Q: The starting design is a nanobody with this sequence: QVQLVESGGGLVQAGGTLKLSCAASGSISSFLEMAWYRQAPGKQRELVASITFRGREKYADSVKGRFTISKDNAENTLYLRMNSLKPEDTAVYYCKALQIEGRYAVDYWGQGTQVTVSS

Its target is a CARD domain-containing protein from Amphimedon queenslandica: MAKSASDLFRSISAKLKDSISSDLVVVSTSLYARSLITTQLHEEMLEGLDSNSNKAAKLVTVLQENLHAHTNPETYLQKVCSALKEKGQKQIVDIVNELEHTLSISVVQAIKSSSISIDEPEDTLSAADGTQGIQN

Predicted complex (target, then binder):
Amino acid sequence: MAKSASDLFRSISAKLKDSISSDLVVVSTSLYARSLITTQLHEEMLEGLDSNSNKAAKLVTVLQENLHAHTNPETYLQKVCSALKEKGQKQIVDIVNELEHTLSISVVQAIKSSSISIDEPEDTLSAADGTQGIQN
Amino acid sequence: QVQLVESGGGLVQAGGTLKLSCAASGSISSFLEMAWYRQAPGKQRELVASITFRGREKYADSVKGRFTISKDNAENTLYLRMNSLKPEDTAVYYCKALQIEGRYAVDYWGQGTQVTVSS
Repeated sequence: MAKSASDLFRSISAKLKDSISSDLVVVSTSLYARSLITTQLHEEMLEGLDSNSNKAAKLVTVLQENLHAHTNPETYLQKVCSALKEKGQKQIVDIVNELEHTLSISVVQAIKSSSISIDEPEDTLSAADGTQGIQN
Repeated sequence: QVQLVESGGGLVQAGGTLKLSCAASGSISSFLEMAWYRQAPGKQRELVASITFRGREKYADSVKGRFTISKDNAENTLYLRMNSLKPEDTAVYYCKALQIEGRYAVDYWGQGTQVTVSS
């Protein structure tokens, strides 16, 4: 029922790859500045001879791998989303907003299906703040 | 607005050496990457060598072992030392600098310097 952070990211990864291919320098620099990708990966985005399509695919793949390996994958995903929204163009921001909305819905549905008695209007007041619904 | 001015081009015999310079109007330490490109008549502009803000160098296969890119942050200057020059190295050489401005990556280009290698 509830999808993991990795599964949610995978579901939008193709759209994200396409949208970041023209903005790789800005996007990878934002991710690097927040310690979300390695120095080596950032430098590959700045200078390789590879096509932007191949570079975008590599960046998305590494983010997916980092999510799979991270001890706190929801926190890592929230930081990635924040980095993408800070510097991303409208198409990137729209994809990330969709992902964050879906993540918020999945958390609420998991809480409702595990609860024995629910008379409270929302599980938390933090759910009314979309960013708090993602952060732990 | 960043200005880049190349110098050091000229005519040289095959096997010779040239050193190109690219002077920047501002601090080069803030650029994410600087590079040399070249364009021979009738061909597309191609990357020759690049250097990132952390010093990682990359070279086109056709120039590896012969050309060396370097920068001097104190002098705000990018260099290309070209050894063992060949007639096929004949081109206009351009300096490029990469910076982020707001939400956009911006490339700054110099006007170019001619390198001609006679056989």

How does the nanobody sit on it?

A: All structures and changes in binding here are computed, not measured. With each chain numbered sequentially, CDR2 lies against the target's Y32 and the stretch from T39 to L49, which includes the acidic E43 and E47. Binder L32 in CDR1 meets target L46, and binder L47 in the framework meets target L49. CDR3 covers the target's V25, V26 and T29 and hydrogen-bonds to its E86, G88 and Q89.

Q: What does R54Y+K58R do?

A: Binder R54 starts out hydrogen-bonded to target Y32 and resting against T39 and E43, while binder K58 lies along target E47 and L49. The candidate comes out ahead in the prediction and becomes the baseline. The tyrosine touches the same three target residues and hydrogen-bonds to H42, and the new arginine adds a salt bridge to E47. Either edit could explain the gain.

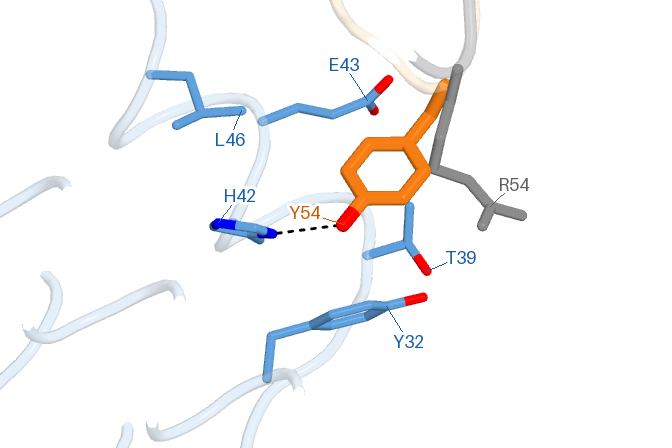
R54Y is shown with the old side chain gray, the new one orange, and target Y32, T39, H42 and E43 blue. Only one of the repeated predictions is pictured each time, with dashes for its possible hydrogen bonds; only those that persist from model to model count as bonds in the text.

Q: What about R56N+R58N?

A: Both binder arginines form salt bridges with target E47, and R56 also contacts target E43. Predicted binding is greatly reduced, and no reliable arrangement of the complex emerges. Short, neutral asparagines probably cannot replace the reach and charge of arginine at this acidic patch.

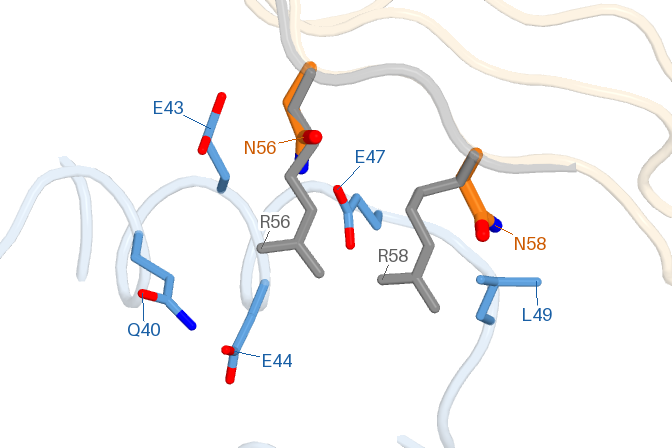
R56N+R58N is overlaid on the baseline pose near target E43, E47 and L49.

Q: And larger residues there, with R56Y+R58H?

A: This replaces the same two partners of target E47 and is predicted to be strongly deleterious. The binder cannot be placed with confidence, which suggests that bulk is no substitute for positive charge at one or both positions.

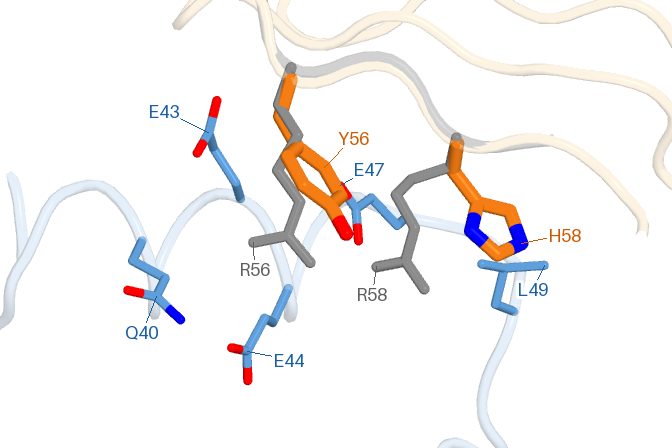
R56Y+R58H is overlaid on the baseline pose beside target E43, E47 and L49.

Q: How does Y104D fare in CDR3?

A: Binder Y104 only grazes target V26 and Q89. The edit is predicted to be damaging. Aspartate brushes the same residues, but binder R56 loses its backbone hydrogen bond to target E43, and binder L98 loses touch with target L46. The local contacts do not explain the result.

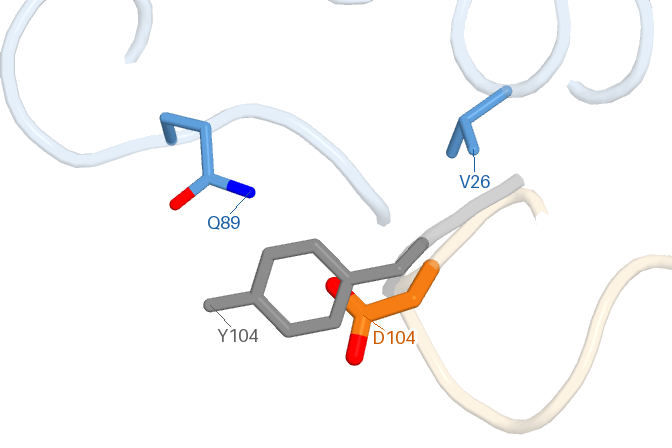
Y104D is shown with target V26 and Q89.

Q: What happens with Y54E?

A: Binder Y54 sits among target Y32, T39, H42 and E43, hydrogen-bonding to H42. The edit is predicted to destabilize the complex severely, leaving no dependable pose. Losing the ring and bringing a negative charge near target E43 are both plausible causes.

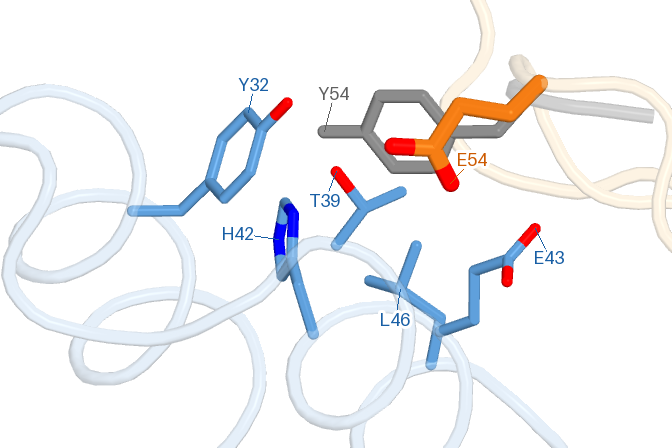
Y54E is placed on the baseline pose among target Y32, T39, H42 and E43.

Q: What about F53I+Q99R?

A: In the baseline, neither F53 in CDR2 nor Q99 in CDR3 touches the target consistently. Predicted binding is greatly improved, and both edits join the baseline. The new residues make no lasting contact either, so the contacts offer no explanation. An effect on loop shape or overall charge is possible, and neither edit can be credited alone.

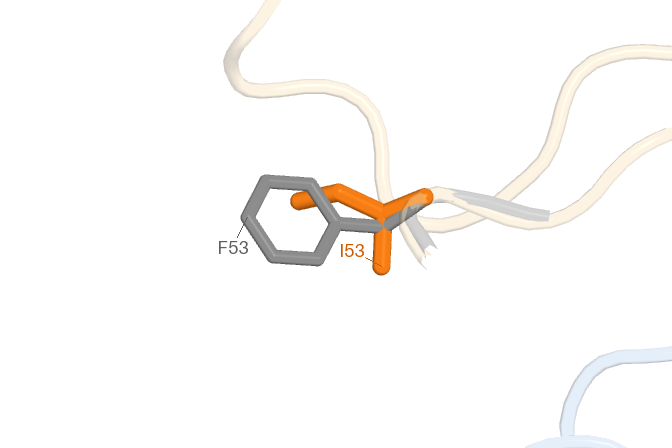
F53I is shown with no target residue near enough to draw.

Q: How does L32S+T52I compare?

A: Binder L32 leans on target L46, while binder T52 hydrogen-bonds to target E43 and touches E47. This candidate comes out far behind in the prediction, with no trustworthy pose. Serine gives up nonpolar surface and isoleucine gives up a hydroxyl, and either loss could be responsible.

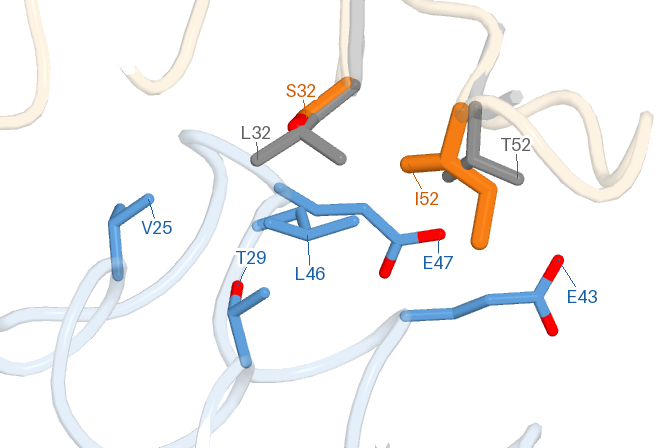
L32S+T52I is superimposed on the baseline pose near target E43, L46 and E47.

Q: And Y54N+V106P?

A: Binder Y54 holds its site beside target H42, whereas V106 in CDR3 has no regular target partner. The pair is predicted to be highly damaging, and the binder's placement is uncertain. Asparagine may be too short to fill the tyrosine's site, and proline may distort CDR3.

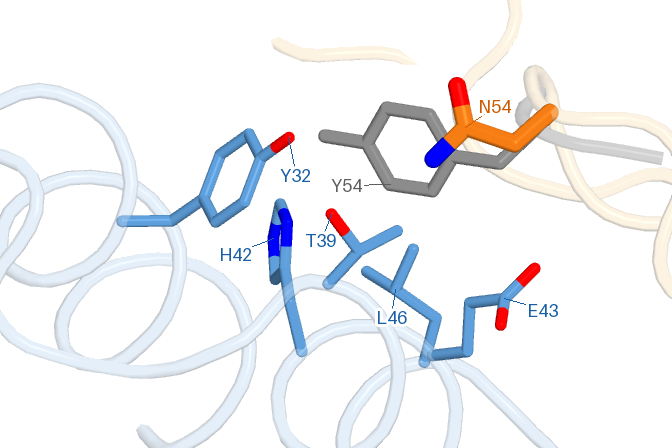
Y54N is overlaid on the baseline pose with target Y32, T39, H42 and E43.

Q: What does Y54F do on its own?

A: It keeps the ring that lies against target Y32, T39, H42 and E43 but removes the hydroxyl. Predicted binding is sharply reduced, and no convincing pose remains. That points to the hydroxyl, probably through its hydrogen bond to target H42.

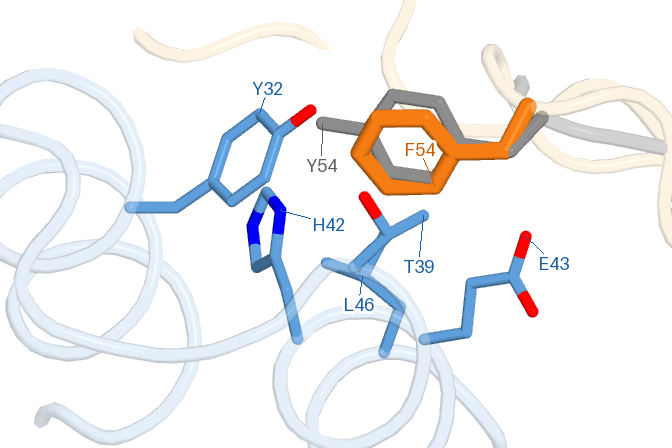
Y54F is shown among target Y32, T39, H42 and E43.

Q: What about L32Y+I100L?

A: Binder L32 touches target L46, and binder I100 covers target V25, V26 and T29. The edits are predicted to be very deleterious, with no well-defined complex. These largely nonpolar contacts may be sensitive to side-chain size and branching, though the two effects cannot be separated.

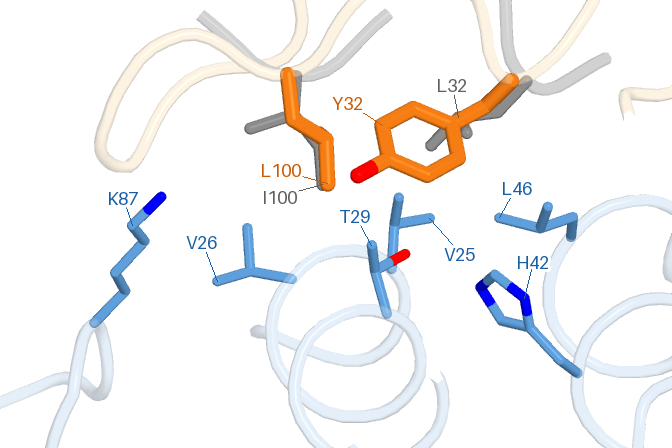
L32Y+I100L is shown near target V25, V26, T29 and L46.

Q: What if Y54R restores the starting residue?

A: The edit replaces the tyrosine that bonds to target H42 and rests on Y32, T39 and E43. It comes out far behind the baseline in the prediction, without a reliable pose. Arginine does make contacts here in the starting design, so its fit may depend on the binder residues around it.

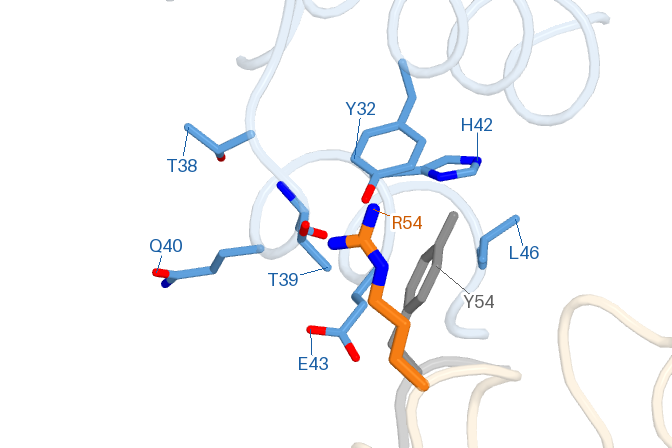
Y54R is laid over the baseline pose near target Y32, T39, H42 and E43.

Q: How does L32I+R56Y fare?

A: Binder L32 meets target L46, and binder R56 contacts target E43 and pairs with E47. Predicted binding is reduced. The nanobody also adopts a different pose, with its I32 against target I111 and its Y56 against target H101, S104 and I105. Losing the salt bridge may make the original site less favorable.

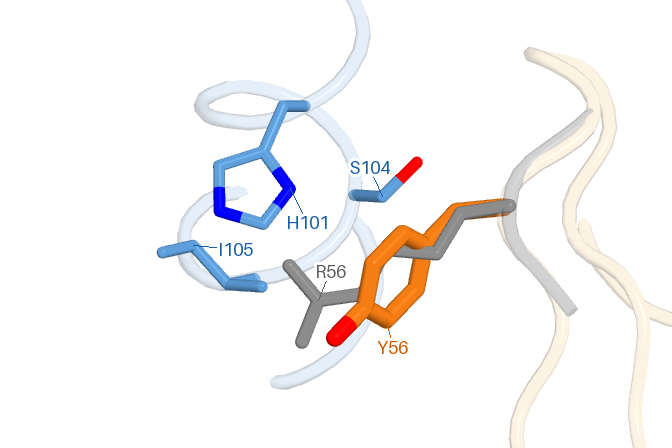
R56Y is shown by target H101, S104 and I105, with the baseline binder laid onto the new pose.

Q: What does E33L do in CDR1?

A: Binder E33 makes only glancing contact with target L46 and G48. The edit is predicted to be beneficial and is carried into the baseline. Leucine settles against target L46 and E47, although binder R56 loses its backbone hydrogen bond to target E43. The likely gain is better nonpolar contact and the removal of a negative charge beside an acidic patch.

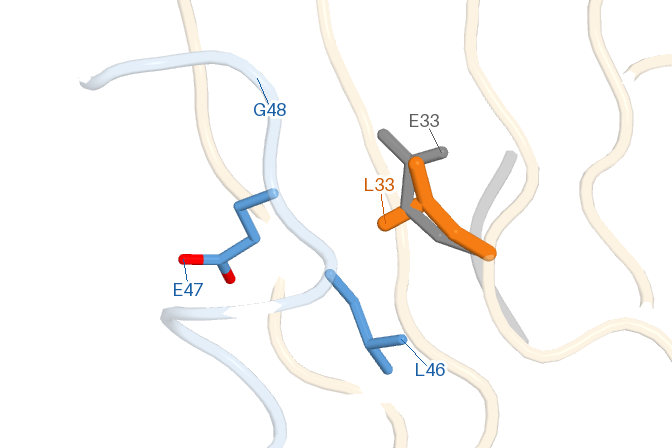
E33L is shown with target L46, E47 and G48.

Q: And L33I+T52H?

A: Binder L33 now rests on target L46 and E47, and binder T52 hydrogen-bonds to target E43. The pair is predicted to destabilize the complex greatly. Isoleucine keeps the leucine's partners. Histidine drops the bond to E43, reaches target Y32 and T39, and bonds to H42, while binder Y54 loses its own H42 bond and T39 contact. Competition for the tyrosine's site may outweigh the contacts gained elsewhere.

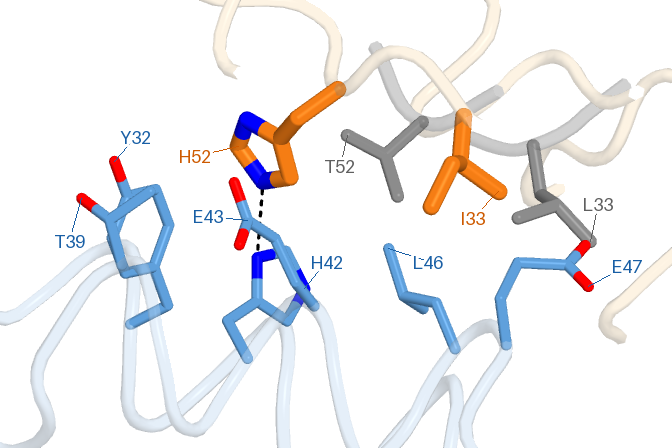
L33I+T52H is shown with target Y32, T39, H42, E43, L46 and E47.

Q: What happens with L32F+Y54F?

A: Binder L32 contacts target L46, and binder Y54 supplies the bond to target H42. Predicted binding is much reduced. Binder F32 extends its contacts to target T29 and H42, and F54 keeps the tyrosine's neighbors without the hydrogen bond. Given the result for Y54F alone, the missing hydroxyl is a likely cause.

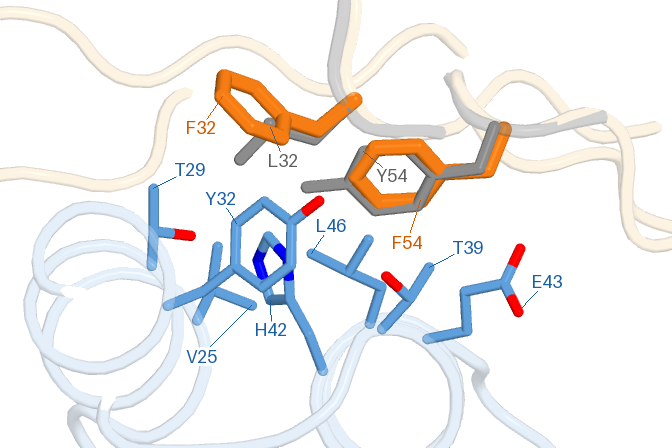
L32F+Y54F is shown with target T29, Y32, T39, H42, E43 and L46.

Q: What about T52Y+A105S?

A: Binder T52 bonds to target E43 and touches E47, while binder A105 sits on target V25. The candidate comes out behind in the prediction. Serine adds hydrogen bonds to target D23, and binder S50 gains one to target E47. The new tyrosine touches target E43 and L46 but lacks the threonine's bond. Binder L33 also parts from target L46, and binder L47 from target G48 and L49. These losses may outweigh the new bonds.

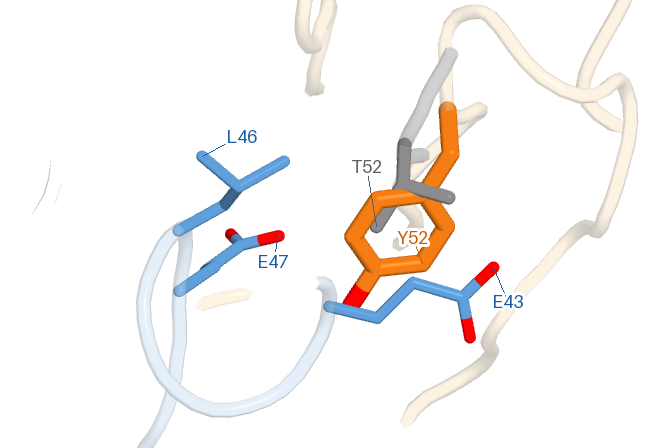
T52Y is shown beside target E43, L46 and E47.

Q: Which design is best overall?

A: The baseline carrying E33L+F53I+R54Y+K58R+Q99R comes out far ahead of the start in the prediction, with a confidently modelled interface. Its sequence is: QVQLVESGGGLVQAGGTLKLSCAASGSISSFLLMAWYRQAPGKQRELVASITIYGRERYADSVKGRFTISKDNAENTLYLRMNSLKPEDTAVYYCKALRIEGRYAVDYWGQGTQVTVSS

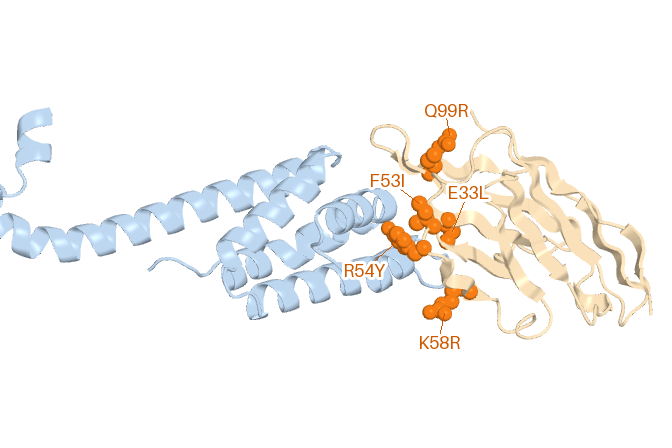
The final complex shows the target pale blue, the binder pale orange, and the side chains changed from the start as orange spheres.

Q: What does this target want from a binder?

A: The predictions favor tyrosine at binder position 54, with its ring against target Y32, T39 and E43 and a hydrogen bond to H42. Around the target's E43 and E47, they favor a small hydroxyl-bearing threonine at binder position 52 and arginines at 56 and 58, although that evidence comes from paired edits.

Leucines at binder positions 32, 33 and 47 suit the target's L46 to L49 stretch. In CDR3, L98, I100 and A105 cover the patch around target V25, while G102, R103 and Y104 meet the target's K87 to Q89 loop. Binder I53 and R99 are favored together, despite making no steady contact.

The predictions argue against acidic residues at binder positions 33, 54 and 104, against replacing both arginines at 56 and 58, and, less certainly, against rings at 32 or 52. Added contacts do not appear to repay the loss of the hydrogen bonds to target H42 and E43.